A glutamate on a helix, with hydrophobic side chains close by, marks the site on this target, a dinitrogenase iron-molybdenum cofactor biosynthesis domain-containing protein from Desulfonauticaceae. The binder is a nanobody. Every structure and binding effect described here is predicted by computation, not measured.

Target sequence: MTKVLIPILGKEVAPRFDLALEVFIVEFDSKWKVVSSKNVILPESSGEEMCSLILKENVDIVLTNGIEDEYYNYLKWKKVKVIDNVMDNIENALAFLIREERRYE

Starting nanobody: DVQLVESGGGLVQPGGSLRLSCAASGDTFYLNSMGWYRQAPGKQRELVATITVQGKINYADSVKGRFTISRDNAKNTVYLQMNSLRPEDTAVYYCNAKGILASSSGNQYWGQGTLVTVSS

Backbone model:
């Protein structure tokens, strides 16, 4: 099981990790099939609250666009993989991740 | 972006069968829920069948037991097998793809439609 979180704005990966008010969380099985997904709306934007949510949800991988080093390094320290500078819609971002992860199977 | 092209429509007698196909472009097909909708002249577009990314299927009551939706992710194609066709099934049938976001803000794509006419 692999859990992926994406800060979102509309149909796209949010421009800034710390300013996003909504996240998409999707869980994949070992064959990279979708098991479940949900949207979570944050009451206010905060990089600290986003990091707390990521840990609370046991997220394995974050797909994001802009992220300040403070949050990037914190998540890395917590063993969360961060893929930044993702400028795409959600489906394209996920397809890219899955293609890259499947190269090593 | 996903582009959708329907095929398989035509004229068929009541009680007959047709199989519609919807070919999708791109490499994100498997991350979309797929559906078939139809619109008869002078009526609103209505849901016929959906199949989610996880494979969960839903049918409109009017077609249950007669129509079967399926998908083939390897071929980027969704199908609608229509059996026991009736004149009231006459409509333009549209393929629909909805991105993995379940909200109205998610991506949604439509094909151009394929005409099904059921007439004796």
């Amino acid at each position: 099981m692999t859990k992926v979180l994406i800060p979102i704005l509309g149909k796209e990966v949010a421009p800034r990790f710390d300013l996003a008010l909504e996240v998409f969380i999707v869980e994949f099985d070992s064959k990279w099939k979708v098991v479940s997904s949900k949207n979570v709306i944050l009451p206010e934007s905060s990089g600290e609250e986003m990091c707390s949510l990521i840990l609370k949800e046991n997220v394995d991988i974050v797909l994001t666009n802009g992220i300040e080093d403070e949050y990037y390094n914190y998540l890395k320290w917590k063993k969360v993989k961060v893929i930044d500078n993702v400028m795409d819609n959600i489906e394209n971002a996920l397809a890219f991740l899955i293609r890259e992860e499947r190269r090593y199977e | 972006d996903v582009q959708l092209v329907e095929s398989g429509g035509g004229l068929v007698q009541p009680g007959g069968s047709l199989r519609l196909s919807c070919a999708a472009s791109g490499d994100t097909f498997y991350l979309n829920s797929m559906g078939w909708y139809r619109q008869a002249p002078g009526k609103q577009r209505e849901l016929v069948a959906t199949i989610t990314v996880q494979g969960k299927i839903n049918y409109a009551d009017s077609v249950k037991g007669r129509f079967t939706i399926s998908r083939d992710n390897a071929k980027n194609t969704v199908y609608l097998q229509m059996n026991s066709l009736r004149p009231e099934d006459t409509a333009v049938y549209y393929c629909n793809a909805k991105g993995i976001l379940a909200s109205s803000s998610g991506n949604q794509y439509w094909g151009q439609g394929t005409l099904v006419t059921v007439s004796s």

Numbering runs sequentially along each chain and follows no antibody scheme. The glutamate is target E91. At the start, binder T28, Y30 and L31 in CDR1 lie along its helix, while V53 and Q54 in CDR2 meet target V34. In CDR3, binder I100 and L101 cover target F24, and both N107 and the backbone of I100 hydrogen-bond to target E91.

Each variant applies a few swaps to the template, the best design so far. Swaps always name binder residues.

## Variant 1

D27→T, L101→E and S105→D are made on the starting design. L101 rests against target K11, F24 and I90, whereas D27 only grazes target A95, and S105 target G10 and K11. The variant ranks far lower and cannot be confidently placed on the target. A charge in the leucine's largely hydrophobic spot is a plausible cause.

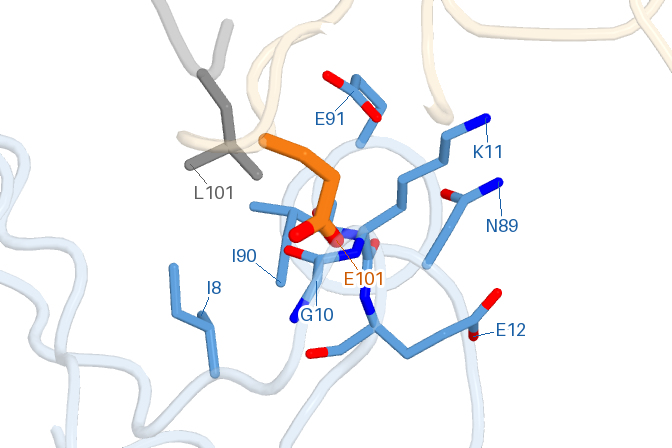
L101→E overlaid on the template's pose near target K11, I90 and E91, with the old side chain gray, the new one orange and target residues blue. Only one of the repeated predictions is pictured each time, with dashes for its possible hydrogen bonds; the discussion ignores those that don't recur across predictions.

## Variant 2

Y30→V, G106→D and N107→E replace a ring lying on target I98, a glycine brushing target K11 and a hydrogen-bond partner of target E91. Together they are predicted to impair binding severely, and no reliable complex emerges. The new carboxylates may be repelled by E91.

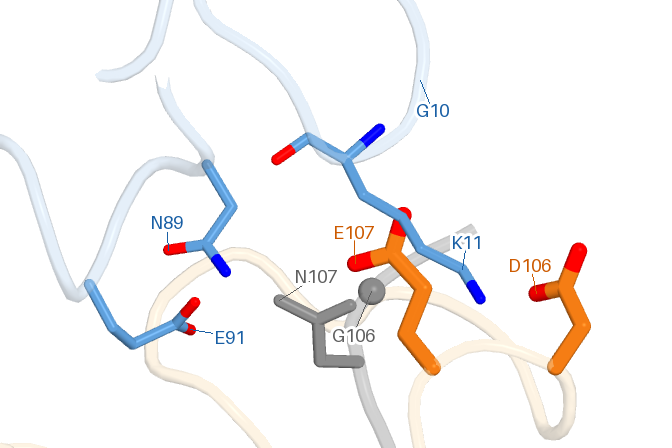
N107→E and G106→D on the template's pose, beside target K11, N89 and E91.

## Variant 3

T28→R comes with G99→Q and S105→Q. T28 sits against target E91 and N92; G99 skims target E91, and S105 target G10 and K11. The set is predicted to be highly damaging. The nanobody's placement becomes uncertain, perhaps because the longer side chains lack room.

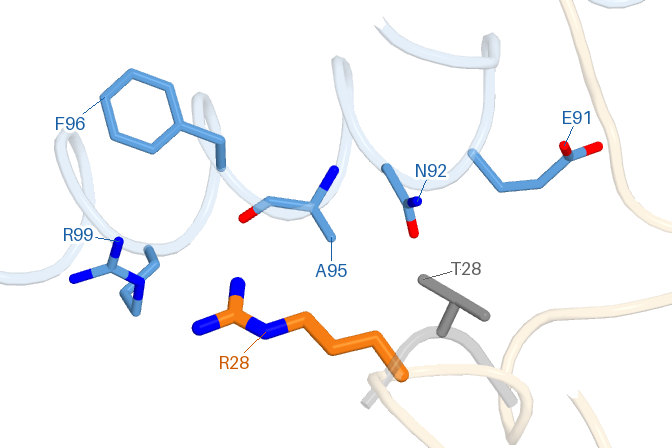
T28→R on the template's pose, near target E91, N92 and A95.

## Variant 4

Y30→G removes the ring that meets target I98, and N107→D alters the amide hydrogen-bonded to target E91. Predicted binding weakens sharply, leaving no dependable pose. Aspartate cannot donate asparagine's hydrogen bond and carries the same charge as E91, though losing the ring could matter as much.

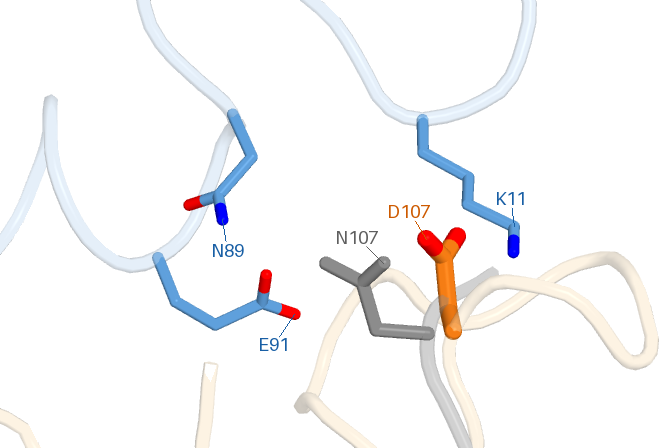
N107→D on the template's pose, with target K11, N89 and E91.

## Variant 5

Q54→E changes a residue resting on target V34, and Q108→E one without a lasting target contact. This variant ranks higher and becomes the template. E54 still lies against V34 and E108 finds no steady partner, so their contacts do not explain the gain.

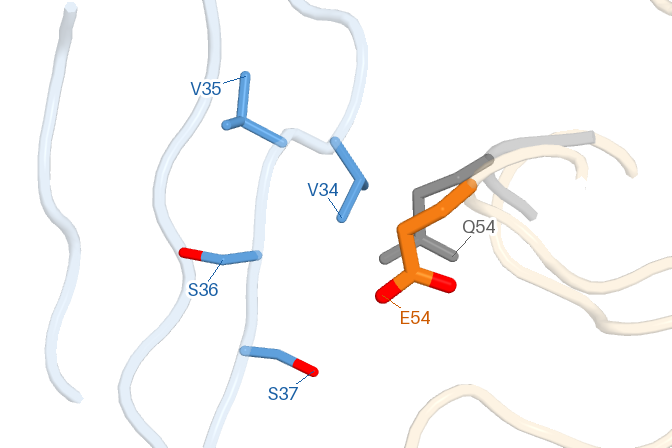
Q54→E beside target V34, V35, S36 and S37.

## Variant 6

The swaps are D27→Y and G99→V. In the current template D27 forms a salt bridge with target R99, and G99 lightly touches target E91. The pair ranks far lower, with no credible binding pose. Tyrosine cannot keep the salt bridge, and a branched valine may strain or crowd CDR3.

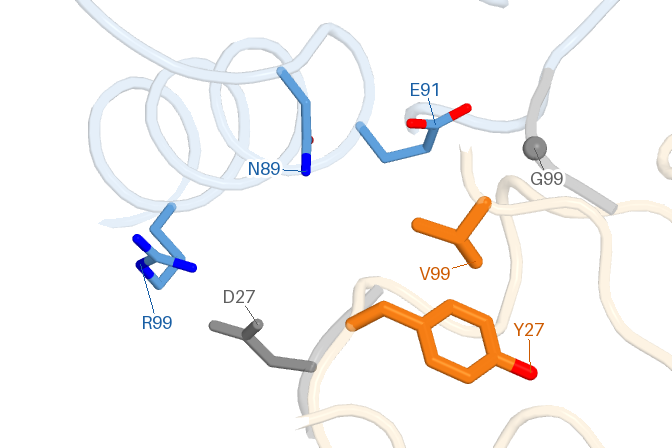
D27→Y and G99→V on the template's pose, near target N89, E91 and R99.

## Variant 7

Y30→R, V53→P and K98→R arrive together. Y30 leans on target I98 and V53 on target V34, while K98 has no steady partner. The combination is predicted to improve binding, and all three swaps carry forward.

R30 keeps the I98 contact and hydrogen-bonds to the backbone of target K31 and W32, despite the like charge of target R102 nearby. P53 stays on V34, and R98 remains unengaged. Elsewhere, binder L31 gains target F28 and binder E54 gains target V35, while binder I100 and L101 lose target L94 and I8, respectively. Arginine probably suits this spot because its stem can pack while its tip reaches backbone carbonyls, but its share of the gain is not isolated.

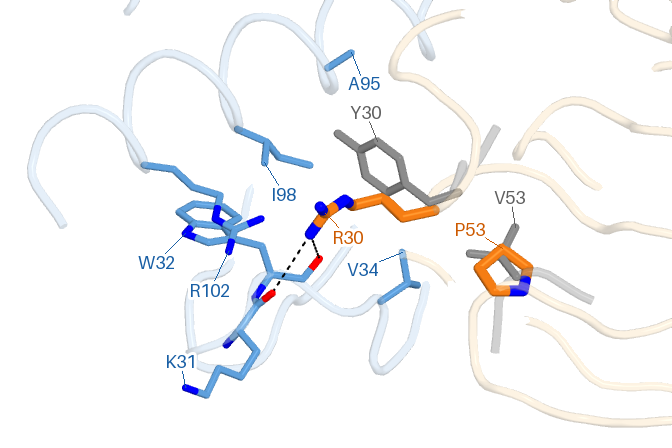
Y30→R and V53→P among target K31, W32, V34, I98 and R102.

## Variant 8

K56→N and S104→P change residues with no persistent target contact. They are predicted to be tolerated, ranking about level with the template, which stays. Neither new residue engages the target, consistent with the neutral result.

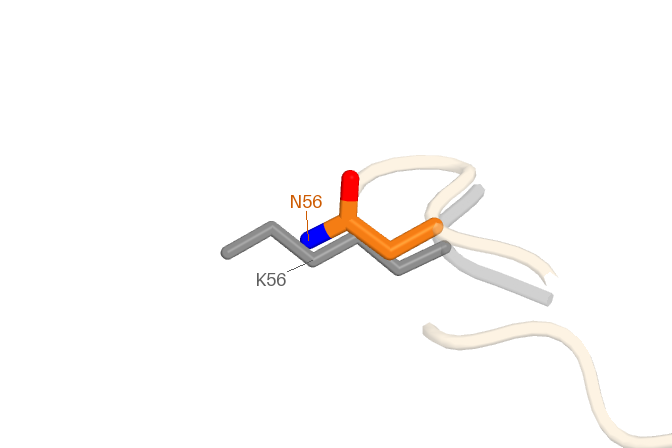
K56→N, with no target residue close enough to draw.

## Variant 9

I100→T, L101→N and N107→S all fall in CDR3. I100 contacts target F24 and E91, L101 covers target K11, F24 and I90, and N107 now only brushes target K11, N89 and E91. Binding is predicted to weaken greatly. No convincing complex forms, possibly because small polar side chains cover F24 and I90 poorly.

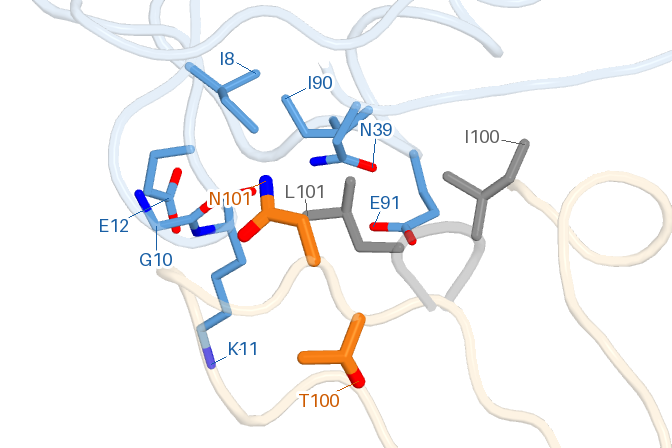
L101→N and I100→T on the template's pose, near target I8, K11, I90 and E91.

## Variant 10

L101→F enlarges the residue on target K11, F24 and I90, and N107→G removes a side chain skimming target K11, N89 and E91. The variant ranks far lower.

F101 reaches target I8, F24, N39 and I90 and makes a backbone hydrogen bond with target E91, and binder I100 gains target V34. However, the packing against K11 goes, and G107 has no steady contact. The ring may fit less well than leucine despite its reach, or glycine may loosen the loop.

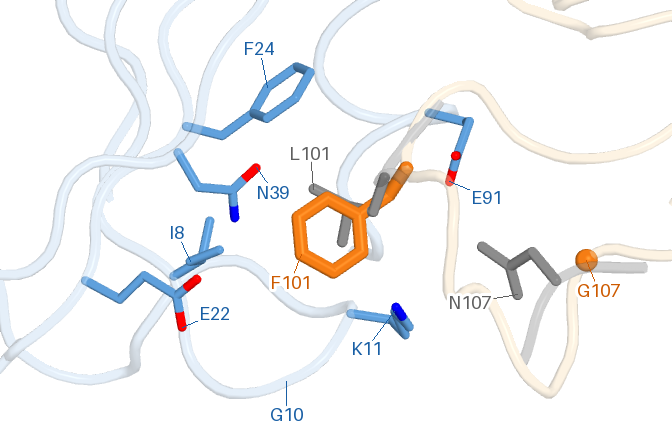
L101→F and N107→G with target I8, K11, F24, N39 and E91.

## Variant 11

N32→L joins a repeat of K56→N and S104→P. Of the old residues, only N32 has a partner, a glancing contact with target E91. The set is predicted to be advantageous and becomes the template.

L32 touches E91 just as lightly, and N56 and P104 stay unengaged. Since that pair is neutral in variant 8, N32→L is the likely source of the gain. Its own contact does not show why; it may help settle the neighboring loops.

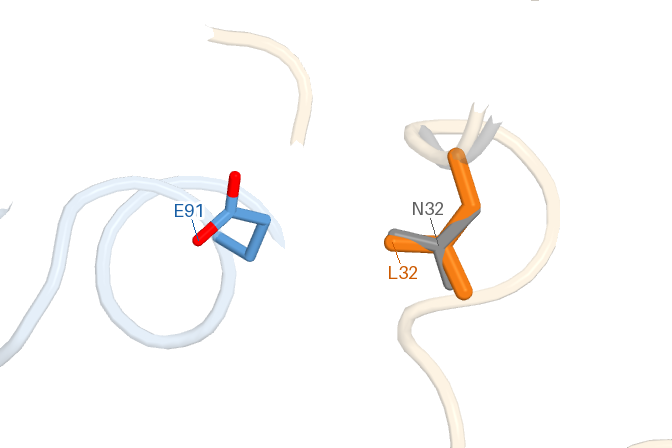
N32→L next to target E91.

## Variant 12

This variant combines R98→E, I100→A and L101→F. R98 has no steady partner, I100 lies on target F24 and E91, and L101 now nestles among target I8, K11, F24 and I90. The predicted damage is large.

A100 keeps the backbone hydrogen bond to E91 but loses its packing, F101 trades target K11 for N39, and E98 stays unengaged. Binder E54 also loses target V35, and binder N107 its hydrogen bond to K11. Poorer cover of F24 probably contributes.

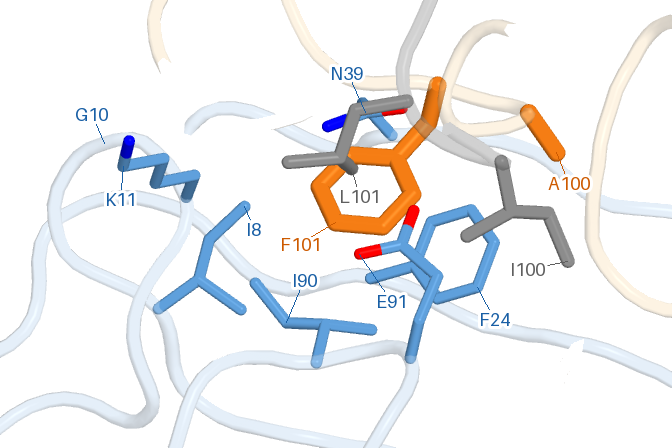
L101→F and I100→A among target K11, F24, N39 and E91.

## Variant 13

D27→F, R30→D and E54→T span CDR1 and CDR2. D27 pairs with target R99, R30 engages target I98 and the backbone of K31 and W32, and E54 rests on target V34 and V35. The result ranks far below the template and has no trustworthy pose. A likely reason is that phenylalanine cannot form the salt bridge, nor aspartate donate arginine's hydrogen bonds.

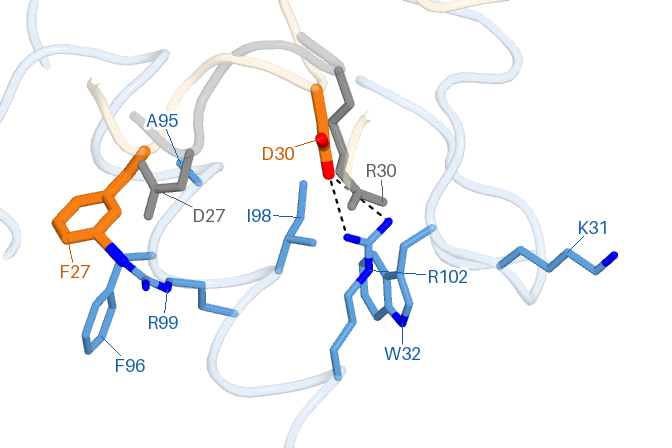
R30→D and D27→F on the template's pose, near target K31, W32, I98 and R99.

## Variant 14

T28→K, I100→L and L101→H are tried together. T28 meets target E91, I100 target F24 and E91, and L101 target I8, K11, F24 and I90. The swaps are predicted to impair binding greatly.

K28 keeps E91 and adds a hydrogen bond to target N92. L100 retains F24 and its backbone hydrogen bond but no longer packs against E91. H101 keeps I8 and I90 and hydrogen-bonds to target E22 and N39, giving up K11 and F24. The added polar contacts apparently do not repay the lost packing.

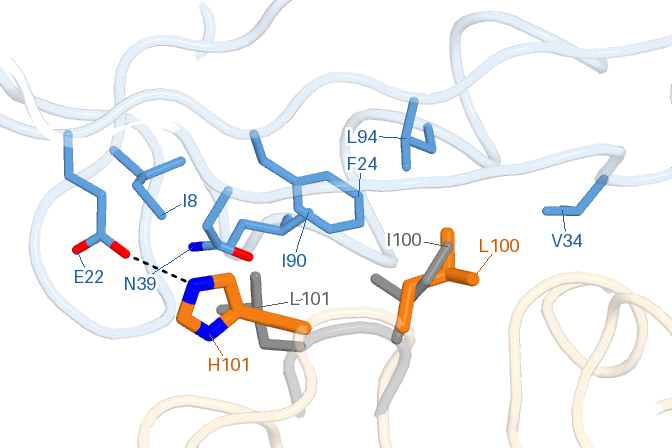
L101→H and I100→L with target I8, E22, F24, N39 and I90.

## Variant 15

L31→A accompanies G99→D and S105→R. L31 sits among target F28, E91, L94 and A95; G99 grazes target E91, and S105 target G10 and K11. The variant ranks much lower, and its position on the target is unresolved. Alanine probably leaves a hydrophobic gap, while D99 and R105 would each approach a like charge.

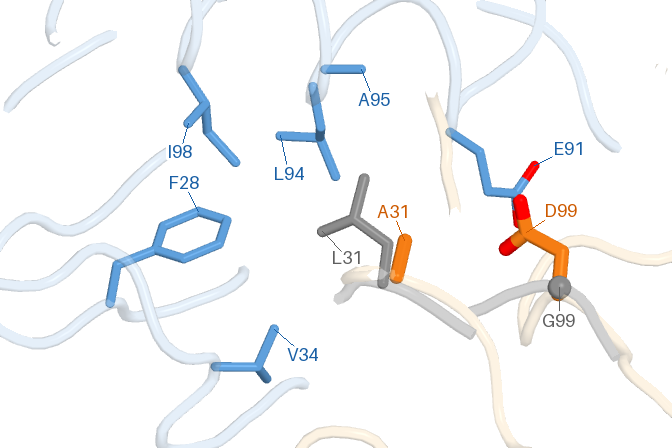
L31→A and G99→D on the template's pose, near target F28, E91, L94 and A95.

## Variant 16

D27→E, I100→V and L101→F each stay within a chemical class. D27 pairs with target R99, I100 contacts target F24 and E91, and L101 target I8, K11, F24 and I90. Predicted binding is far weaker.

E27 preserves the salt bridge. V100 keeps F24 and the backbone hydrogen bond but loses its packing against E91, and F101 again exchanges target K11 for N39. This suggests that shape matters in CDR3 as well as hydrophobicity.

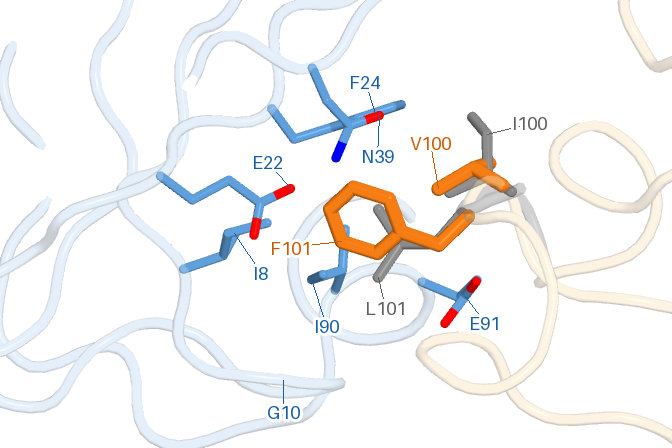
L101→F and I100→V beside target I8, F24, N39, I90 and E91.

## Variant 17

T28→K and G99→N change neighbors of target E91, and L101→T shortens the side chain on target I8, K11, F24 and I90. The combination is predicted to be severely damaging and yields no reliable pose. Threonine may be too small and polar for the leucine's spot, and asparagine may crowd E91.

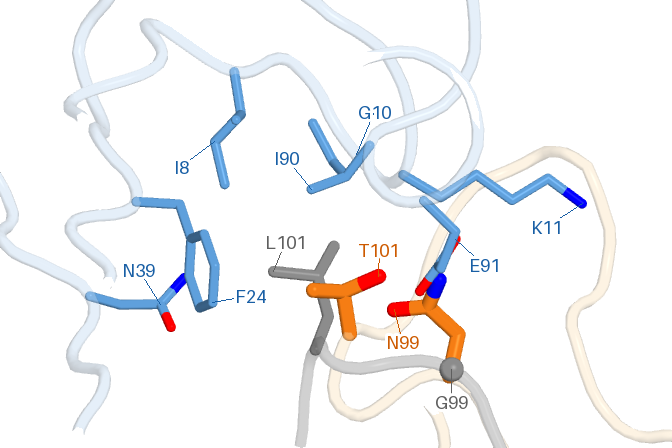
L101→T and G99→N on the template's pose, near target F24, I90 and E91.

## Variant 18

L32→I and L101→I replace two leucines with their isomer. L32 just reaches target E91, and L101 lies among target I8, K11, F24 and I90. The variant ranks far lower. I32 keeps its light touch, whereas I101 holds F24 and I90 but loses I8 and K11. Branching nearer the backbone probably spoils that fit, although an effect at binder position 32 cannot be excluded.

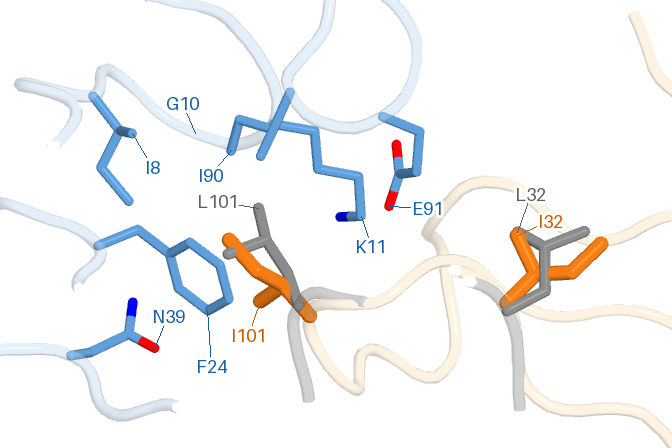
L101→I and L32→I with target I8, K11, F24, I90 and E91.

## Variant 19

G99→D and S105→N alter marginal contacts, the first with target E91 and the second with target G10 and K11. They are predicted to weaken binding greatly. N105 gains a backbone hydrogen bond with K11, but D99 presses against E91, making repulsion between the carboxylates the likelier cause.

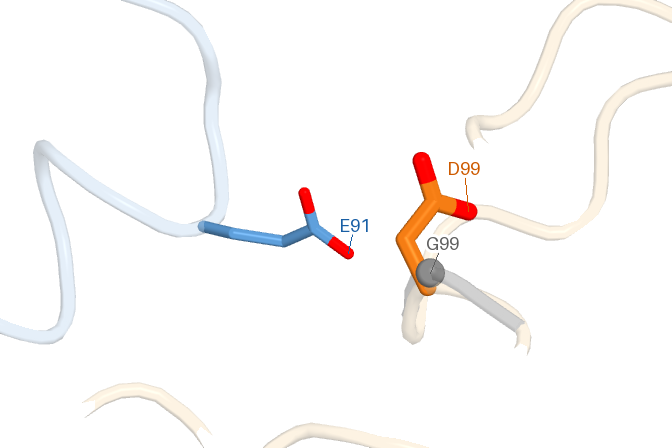
G99→D next to target E91.

## The final design and what the target wants

The best design is variant 11, which carries Y30→R, N32→L, V53→P, Q54→E, K56→N, K98→R, S104→P and Q108→E. It ranks far higher than the start, and its interface is predicted with moderate confidence.

Final sequence: DVQLVESGGGLVQPGGSLRLSCAASGDTFRLLSMGWYRQAPGKQRELVATITPEGNINYADSVKGRFTISRDNAKNTVYLQMNSLRPEDTAVYYCNARGILASPSGNEYWGQGTLVTVSS

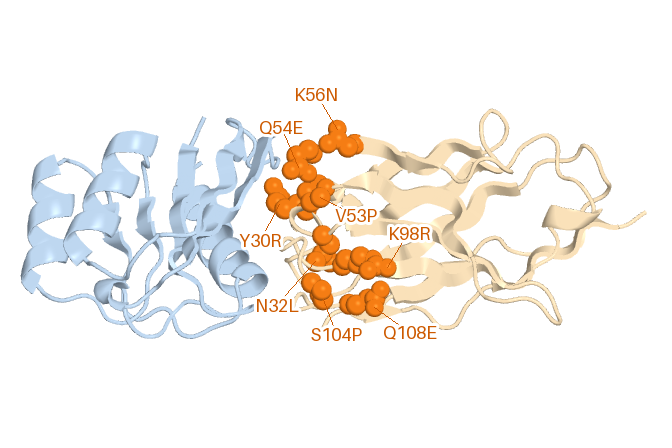
The whole final complex, with the target pale blue, the binder pale orange and side chains that differ from the start as orange spheres.

Because the swaps come in groups, preferences at single positions are inferences. In CDR3, the predictions favor isoleucine at 100 over target F24, with its backbone bonded to target E91, and leucine at 101 among target I8, K11, F24 and I90. They also favor glycine at binder position 99 and a neutral amide, N107, to hydrogen-bond with target K11 and E91.

In CDR1, they favor an acid at 27 facing target R99, a compact threonine at 28, arginine at 30 reaching the backbone of target K31 and W32, and leucine at 31 against target F28, L94 and A95. Leucine at binder position 32 appears to help, perhaps indirectly. In CDR2, P53 and E54 together cover target V34 and V35.

The predictions argue against acids near target E91, added bulk at binder position 99, and shrinking or reshaping the side chains of binder L31, I100 and L101. Every variant that replaces L101 ranks far lower, whether the new residue is charged, polar, aromatic or simply leucine's isomer.